Q: What is the target, and where is its site?

A: It is ribonuclease P protein component 4 from a Candidatus Lokiarchaeota archaeon. The site is mostly helical, mixing hydrophobic side chains with many basic ones. All structures and binding effects here come from a prediction model, not from experiments.

Q: The target sequence is: MTRGKKRIWKNIKDRASNQIDSYFDEIDKIYQKDMNLANRYLAICRNIGMRCKVRIPRNKKILICNNCKKLLIPGKTARVRVRHNKRTHVTITCLNCKNFKRYYVEKKQGSK

The starting parent, a 71-residue minibinder with two helices, is: MSPELERLVRELERLLDRRWDRFFRELERELEKDPGGSPEIERIFERSDRERKRDQKRIFRLHRRILEALQ

Folding the sequences together gives this model.
């Protein structure tokens, strides 16, 4: 990709990221009142990301089910459990499609 | 979701899709002529920004109406 095209795409991605952030702010206002509407806004964000080749930031991506693409809200649309088997980890289960993710807790530096 | 709320959300979706469609159509056409880019690229971005700002008032009113309909 030429230097000119890299600059063009960076500009596109920056604009898309700002728009995605704005729509996540609206999702925060909506999801408590109407989860279906919040998921429509989430679909908007995902569409923008796909068109502009922008990954949704990790801190927001964790709120999206990998399988059904719906919002993961602890205690409402997702169950979060801490497990201590072998390695401590957090399991997030989507209550819509039953898909789940595991996140392992990092060990402290200096482990013996 | 109410019929009014559904109509407002569809209008929001359509406004956003149309602006991105026009932007990418213009960008793709210009890059086909000059793959390295040209001064017209900056004008394409400027037009898209003017459209975004114009649409922002309408989008803001749609968001407000959507939130009012949820109350």
């Amino acid at each position: 990709m030429t230097r000119g095209k890299k600059r063009i795409w960076k500009n596109i991605k920056d604009r898309a990221s700002n728009q995605i952030d704005s729509y996540f702010d609206e999702i925060d206002k909506i999801y408590q009142k109407d989860m279906n509407l919040a998921n429509r806004y989430l679909a908007i964000c995902r569409n923008i990301g796909m068109r502009c080749k922008v990954r949704i930031p990790r801190n927001k991506k964790i709120l999206i089910c990998n399988n059904c693409k719906k919002l993961l809200i602890p205690g409402k649309t997702a169950r979060v459990r801490v497990r201590h088997n072998k390695r401590t980890h957090v399991t997030i289960t989507c209550l819509n499609c039953k898909n789940f993710k595991r996140y392992y807790v990092e060990k402290k530096q200096g482990s013996k | 979701m109410s019929p009014e709320l559904e109509r407002l959300v569809r209008e929001l979706e359509r406004l956003l899709d149309r602006r991105w469609d026009r932007f990418f159509r213009e960008l793709e056409r210009e890059l086909e002529k000059d793959p390295g880019g040209s001064p017209e690229i900056e004008r394409i971005f400027e037009r898209s920004d003017r459209e975004r700002k114009r649409d922002q008032k309408r989008i803001f009113r749609l968001h407000r109406r959507i939130l009012e309909a949820l109350q």

In the binder, Glu6 forms a salt bridge with target Arg40 and Phe23 rests on target Ile12. With Glu6→Gln + Phe23→Tyr, is predicted binding tightened or loosened?

A: Greatly loosened, by the look of it. No reliable pose emerges, and either the lost charge or the added hydroxyl could be responsible.

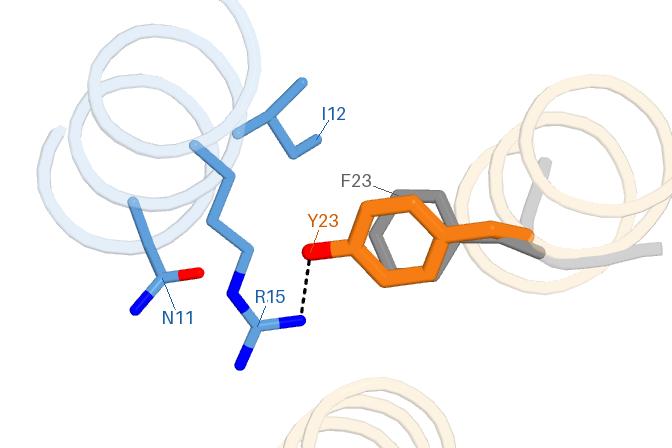
Phe23→Tyr beside target Asn11, Ile12 and Arg15, with the old side chain gray, the new one orange and target residues blue. In every panel, a dashed line is a polar contact in that particular model; a bond that most other predictions lack is treated as absent in the text.

Q: Phe45 lies against target Ile8, Asn11, Ile12 and Arg15. I need a binder at least as good as the parent. Does Phe45→Leu clear that bar?

A: No, it is predicted to fall far short, with its placement uncertain. Leucine probably cannot cover the same surface as the flat ring.

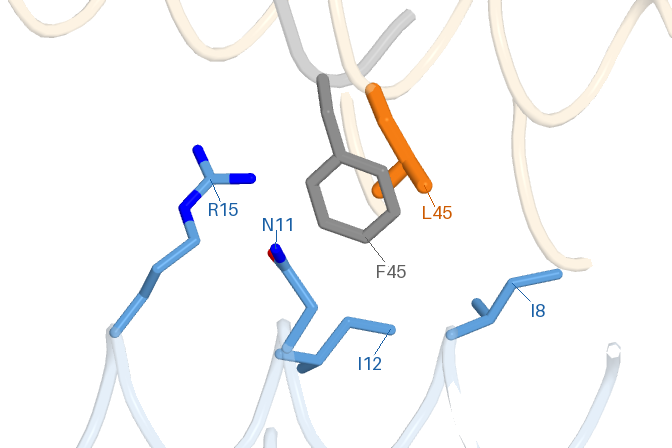
Phe45→Leu with target Ile8, Asn11, Ile12 and Arg15.

Q: His63 touches target Tyr23 and Glu26 and hydrogen-bonds to Tyr41. Is His63→Met a gain, a loss or neutral?

A: A large predicted loss, without a dependable pose. Methionine lacks the ring nitrogens, so the missing hydrogen bond may explain it.

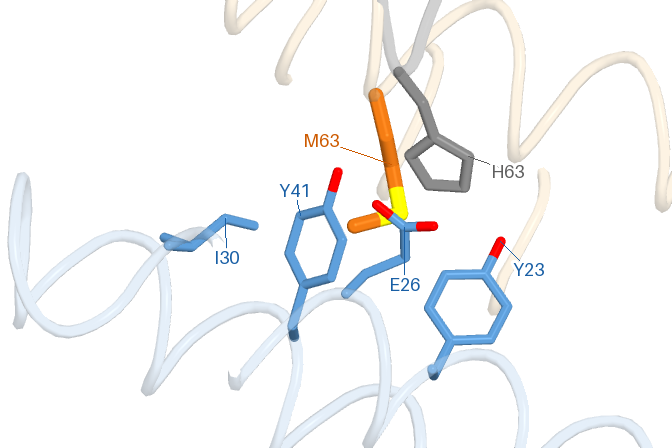
His63→Met, overlaid on the parent's pose, with target Tyr23, Glu26 and Tyr41.

Q: Leu31 only grazes target Ile8. What is the net effect of Leu31→Tyr?

A: A large net loss in modelled binding, with no convincing arrangement. So faint a contact does not explain it.

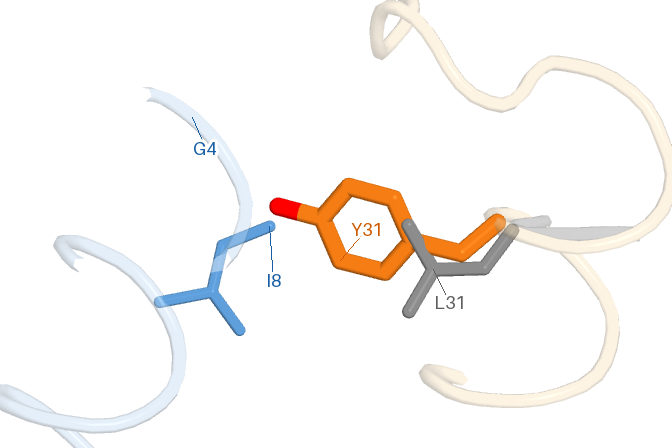
Leu31→Tyr, overlaid on the parent's pose, near target Gly4 and Ile8.

Q: Asp17 hydrogen-bonds to target Asn47 and pairs with Arg51. Does Asp17→Glu lose affinity?

A: Yes, predicted affinity drops. Glutamate merely brushes Arg51, and binder Leu12 and His63 leave target Tyr23. The extra methylene seems to misplace the charge.

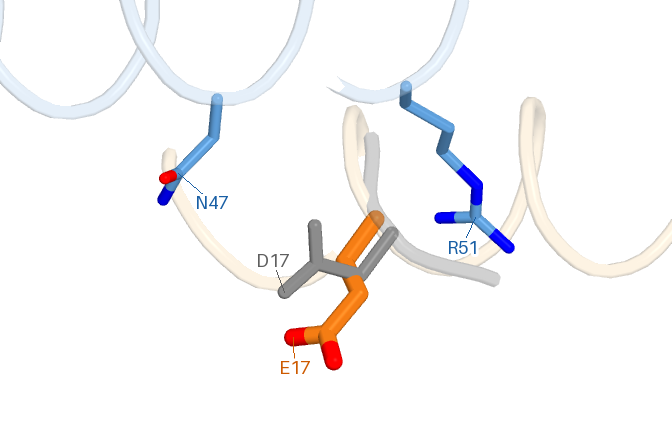
Asp17→Glu with target Asn47 and Arg51.

Q: Leu12 sits against target Tyr23 and Tyr41, and Asp21 pairs with target Arg51. Would you estimate that Leu12→Trp + Asp21→Trp strengthens, weakens or preserves binding?

A: Weakens it sharply, by this estimate, leaving the pose unresolved. Crowding at the tyrosines and the lost salt bridge are both plausible causes.

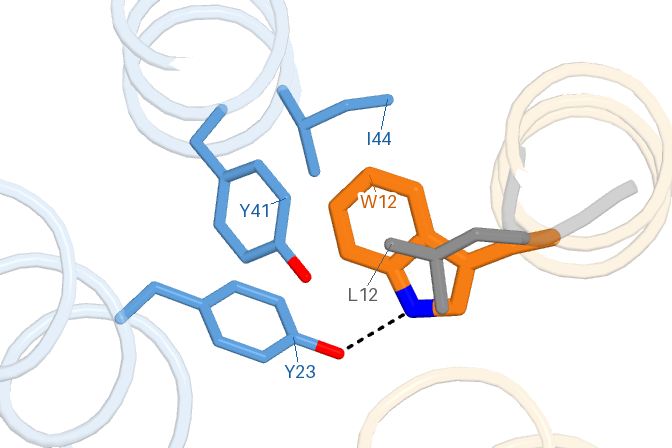
Leu12→Trp with target Tyr23, Tyr41 and Ile44.

Q: Binder Arg19 hardly reaches target Gln19. Does Arg19→Phe tighten or loosen binding?

A: Tightens it, in the model, and this becomes the parent. The ring also just skims Gln19. Binder Trp20 gains target Arg51, while target Arg15 trades its salt bridge with Asp49 for a hydrogen bond with Ser48. The benefit looks indirect, perhaps from removing a positive charge near a basic surface.

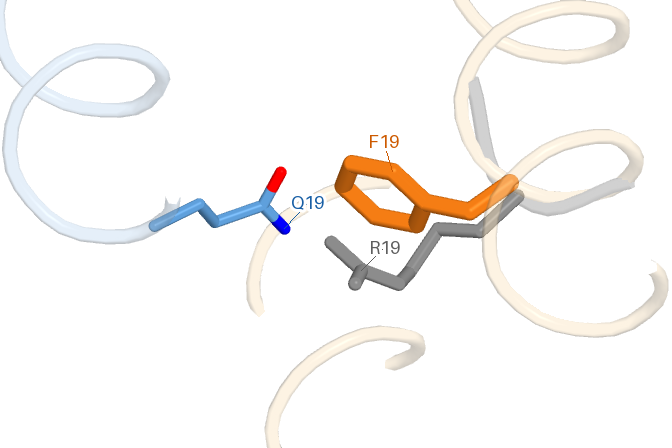
Binder Arg19→Phe beside target Gln19.

Q: Ile66 contacts target Tyr41, and Leu67 target Lys29. Does Ile66→Leu + Leu67→Lys at least match the parent?

A: No, it is expected to bind far worse. Leu66 only grazes target Leu37, and Lys67 finds no lasting partner. Lost packing or repulsion from target lysines may contribute, but the changes cannot be separated.

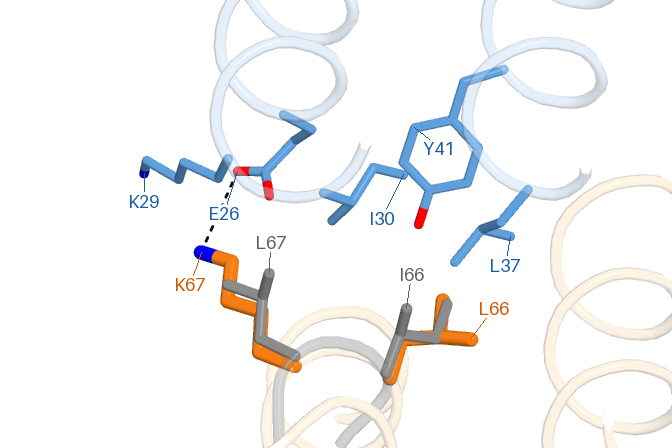
Ile66→Leu + Leu67→Lys with target Lys29, Ile30, Leu37 and Tyr41.

Q: Val9 nestles against target Leu37 and Arg40. How would you label Val9→Gln?

A: A large predicted loss, with no trustworthy pose. With these particular neighbours, a longer polar side chain apparently cannot replace valine.

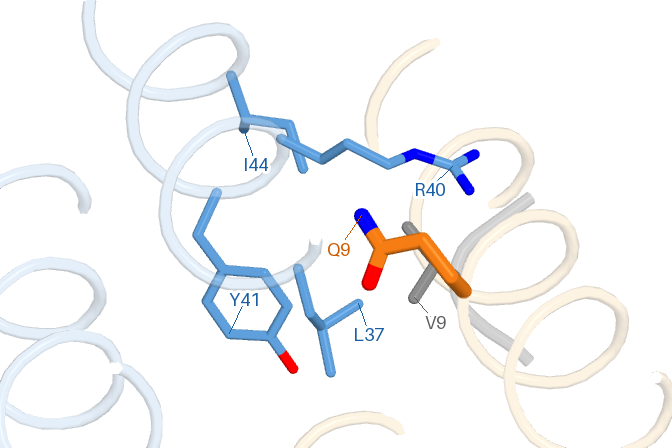
Val9→Gln with target Leu37, Arg40, Tyr41 and Ile44.

Q: Ser48 hydrogen-bonds to target Arg15. What is the net effect of Ser48→Ala?

A: A net gain in computed binding, so it is carried forward. Alanine makes no persistent target contact, but binder Asp49 recovers its salt bridge with Arg15. Removing the hydroxyl may free that arginine for a charged partner, and alanine also favors helices.

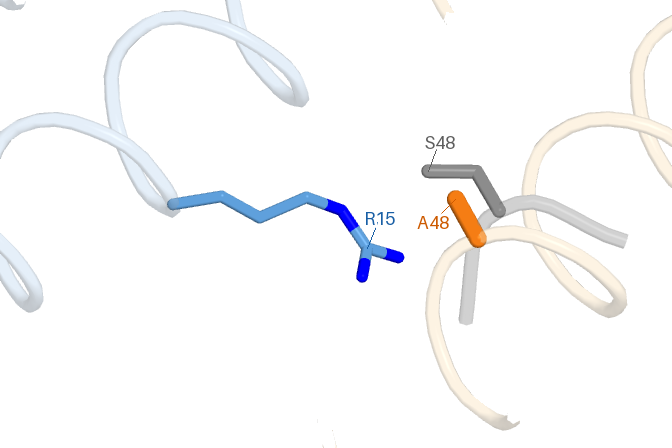
Ser48→Ala near target Arg15.

Q: Glu13 pairs with target Arg40 and leans on Ile44. Does Glu13→Lys lose affinity?

A: Yes, heavily in the prediction, and the binder has no clear placement. The charge reversal likely turns attraction to Arg40 into repulsion.

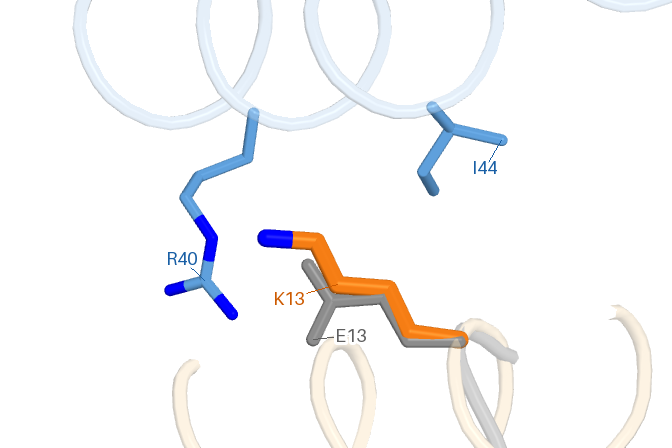
Glu13→Lys, overlaid on the parent's pose, with target Arg40 and Ile44.

Q: Leu5 lightly brushes target Asp34 and Leu37. What is your estimate for Leu5→Phe?

A: Much weaker binding, by this estimate, with the pose in doubt. Those marginal contacts offer no clear reason.

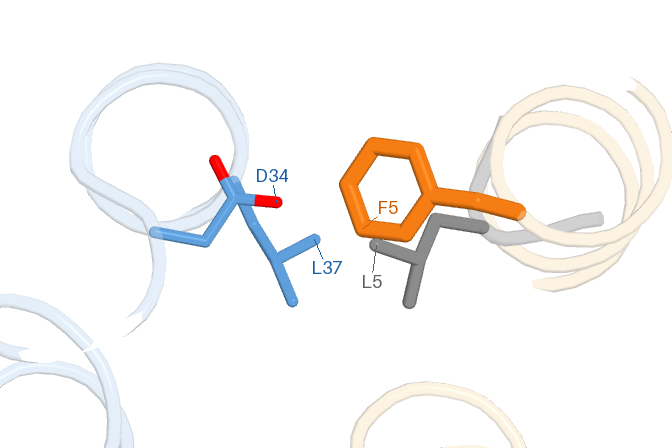
Leu5→Phe near target Asp34 and Leu37.

Q: Asp49 has its salt bridge with target Arg15. With Asp49→Glu, is binding tightened or loosened?

A: Loosened, as modelled. The bridge survives, but binder Phe45 loses Arg15. The longer acid may hold the arginine away from the ring.

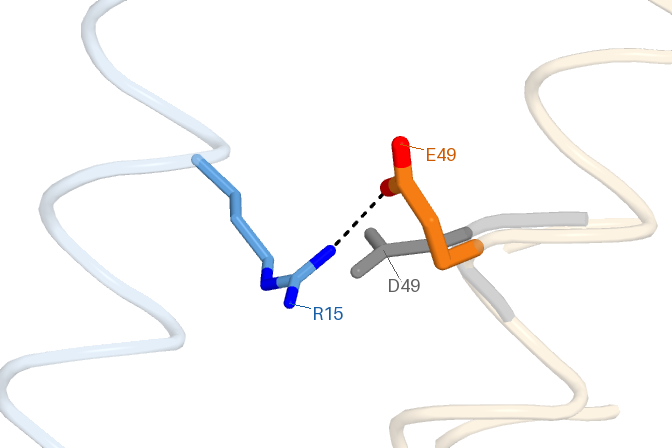
Asp49→Glu with target Arg15.

Q: Phe45 still covers target Ile8, Asn11, Ile12 and Arg15. Does Phe45→Ile keep up with the parent?

A: No, it is predicted to fall well behind. Isoleucine keeps only Ile8, binder Arg52 comes near the like-charged Arg15, and binder Asp17 loses its bridge to target Arg51. As with leucine, an aliphatic side chain seems a poor substitute for the ring.

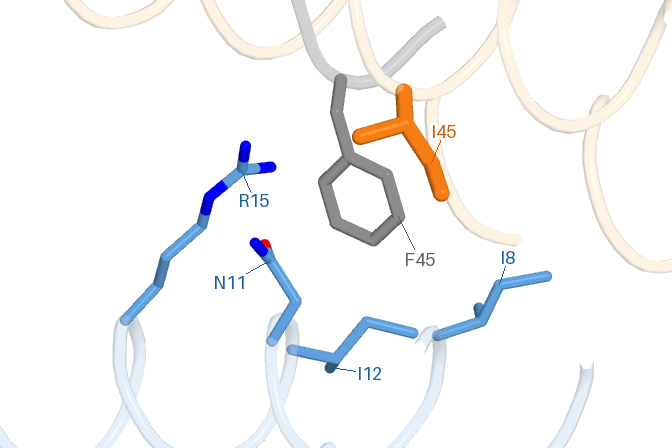
Phe45→Ile with target Ile8, Asn11, Ile12 and Arg15.

Q: Val9 rests on target Leu37 and Arg40, and Leu16 on target Tyr23. Is Val9→Gln + Leu16→Asn a gain, a loss or neutral?

A: A predicted gain, and the new parent. Gln9 keeps both contacts and adds Tyr41. Asn16 lies against target Ile44 and Ile48 and hydrogen-bonds to Asn47. Binder Leu12 and Trp20 gain packing, while Leu27 and Phe45 lose some. Since Val9→Gln fares badly alone, Asn16 may reseat the helix so that glutamine fits, though Asn16 is untested by itself.

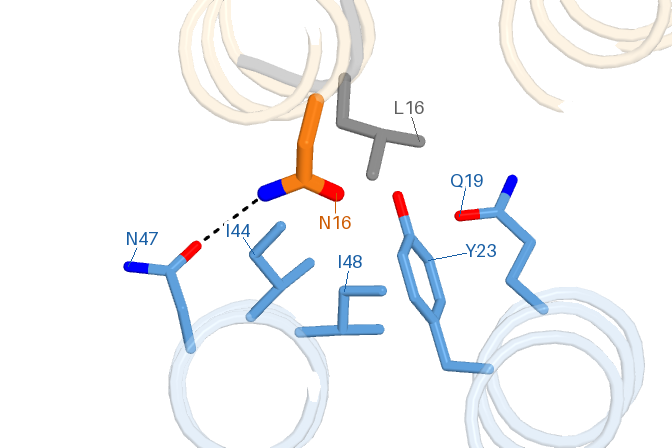
Leu16→Asn with target Tyr23, Ile44, Asn47 and Ile48.

Q: Arg64 pairs with target Glu26 but also lies against the like-charged Lys29. What is the net effect of Arg64→Tyr?

A: A net loss in expected binding. Tyrosine holds no stable contact, and binder Gln56 loses its hydrogen bond to target Ser22. The salt bridge seems to outweigh the repulsion.

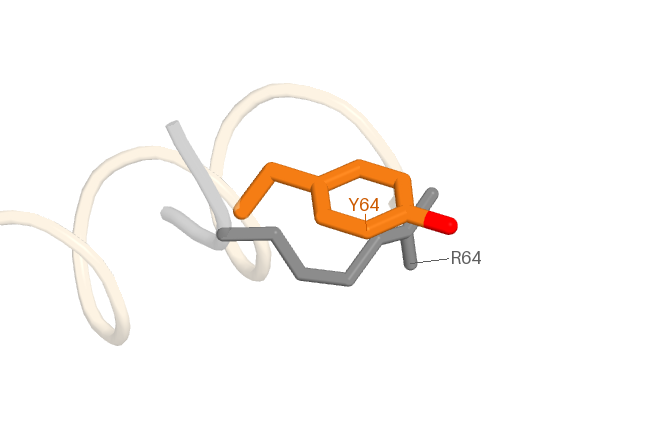
Arg64→Tyr, with the parent overlaid on the new pose and no target residue close enough to draw.

Q: Gln9 touches target Leu37, Arg40 and Tyr41. Does Gln9→Glu lose affinity?

A: Yes, in the model. Glutamate gains a salt bridge with Arg40 but leaves Tyr41. Binder Asn16 loses its bond to target Asn47, and Met1 loses target Asn36. With binder Glu6 and Glu13 already serving Arg40, another acid may not repay those losses.

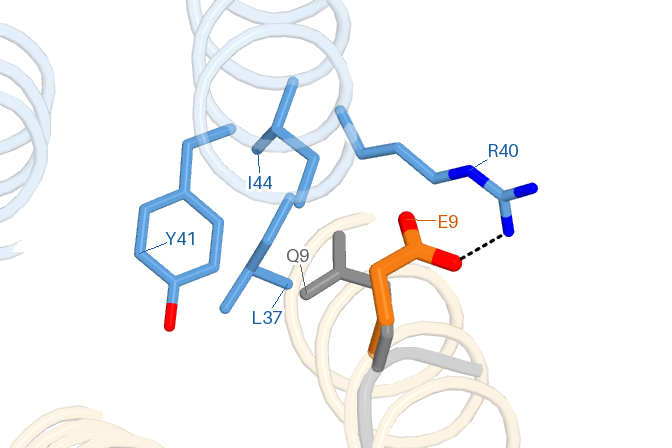
Gln9→Glu with target Leu37, Arg40, Tyr41 and Ile44.

Q: Glu42 hydrogen-bonds to target Asn11 and pairs with Arg15. Does Glu42→Gln strengthen, weaken or preserve binding?

A: Roughly preserves it, by this estimate, and the parent stays. Glutamine has no steady partner, while binder Leu27 regains target Ile8. Binder Glu46 also pairs with Arg15 in the parent, which may make Glu42 dispensable.

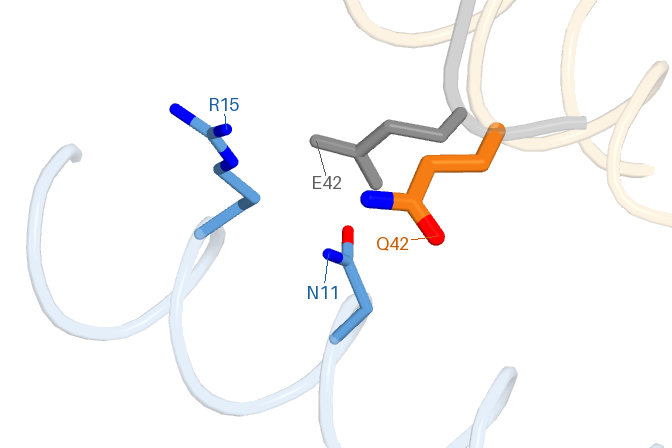
Glu42→Gln with target Asn11 and Arg15.

Q: Phe45 now rests on target Arg15, and Asp49 hydrogen-bonds to target Gln19. Does Phe45→Tyr + Asp49→Leu tighten or loosen binding?

A: Loosens it greatly, in the prediction, with no credible pose. The added hydroxyl, the lost hydrogen bond or both could be responsible.

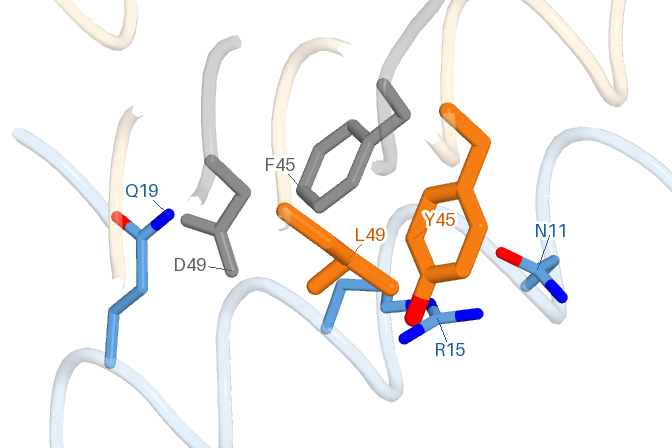
Phe45→Tyr + Asp49→Leu, overlaid on the parent's pose, with target Asn11, Arg15 and Gln19.

Q: Which design is best overall?

A: The one carrying Val9→Gln + Leu16→Asn + Arg19→Phe + Ser48→Ala. It has a confidently modelled interface and is predicted to bind far better than the start.

Its sequence is: MSPELERLQRELERLNDRFWDRFFRELERELEKDPGGSPEIERIFERADRERKRDQKRIFRLHRRILEALQ

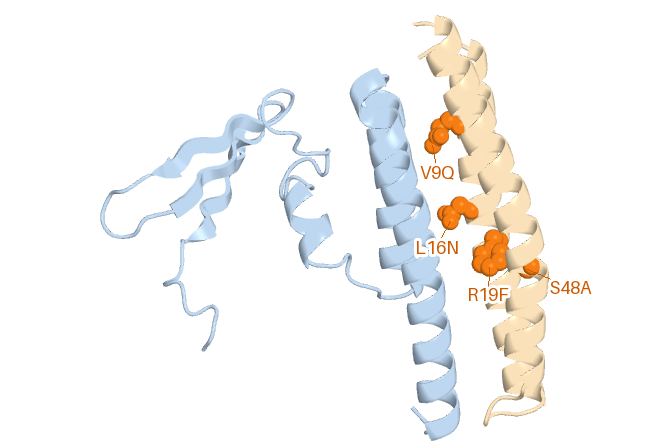
The final complex, with the target pale blue, the binder pale orange and the side chains that differ from the start as orange spheres.

Q: What does this target want from a binder?

A: The predictions favor acids facing its arginines: Glu6 and Glu13 at Arg40, and Asp17 and Asp21 at Arg51, although Glu6 and Asp21 are only changed alongside other residues. Aspartate beats glutamate at binder positions 17 and 49, and binder Arg64 suits target Glu26.

For packing, they favor Phe45 against target Arg15, His63 bonded to target Tyr41, and Leu12 against target Tyr23, Tyr41 and Ile44. Trp20, never varied, spans a broad patch from target Ile12 to Cys52. Neutral amides at binder positions 9 and 16 do well together, as do phenylalanine at 19 and alanine at 48, both largely off the target.

They disfavor a positive charge at binder position 13, aliphatic replacements at 45, aromatics at 5 and 31, glutamate at 9, and Gln9 without Asn16. An added salt bridge is not favored when it comes at the expense of neighbouring contacts.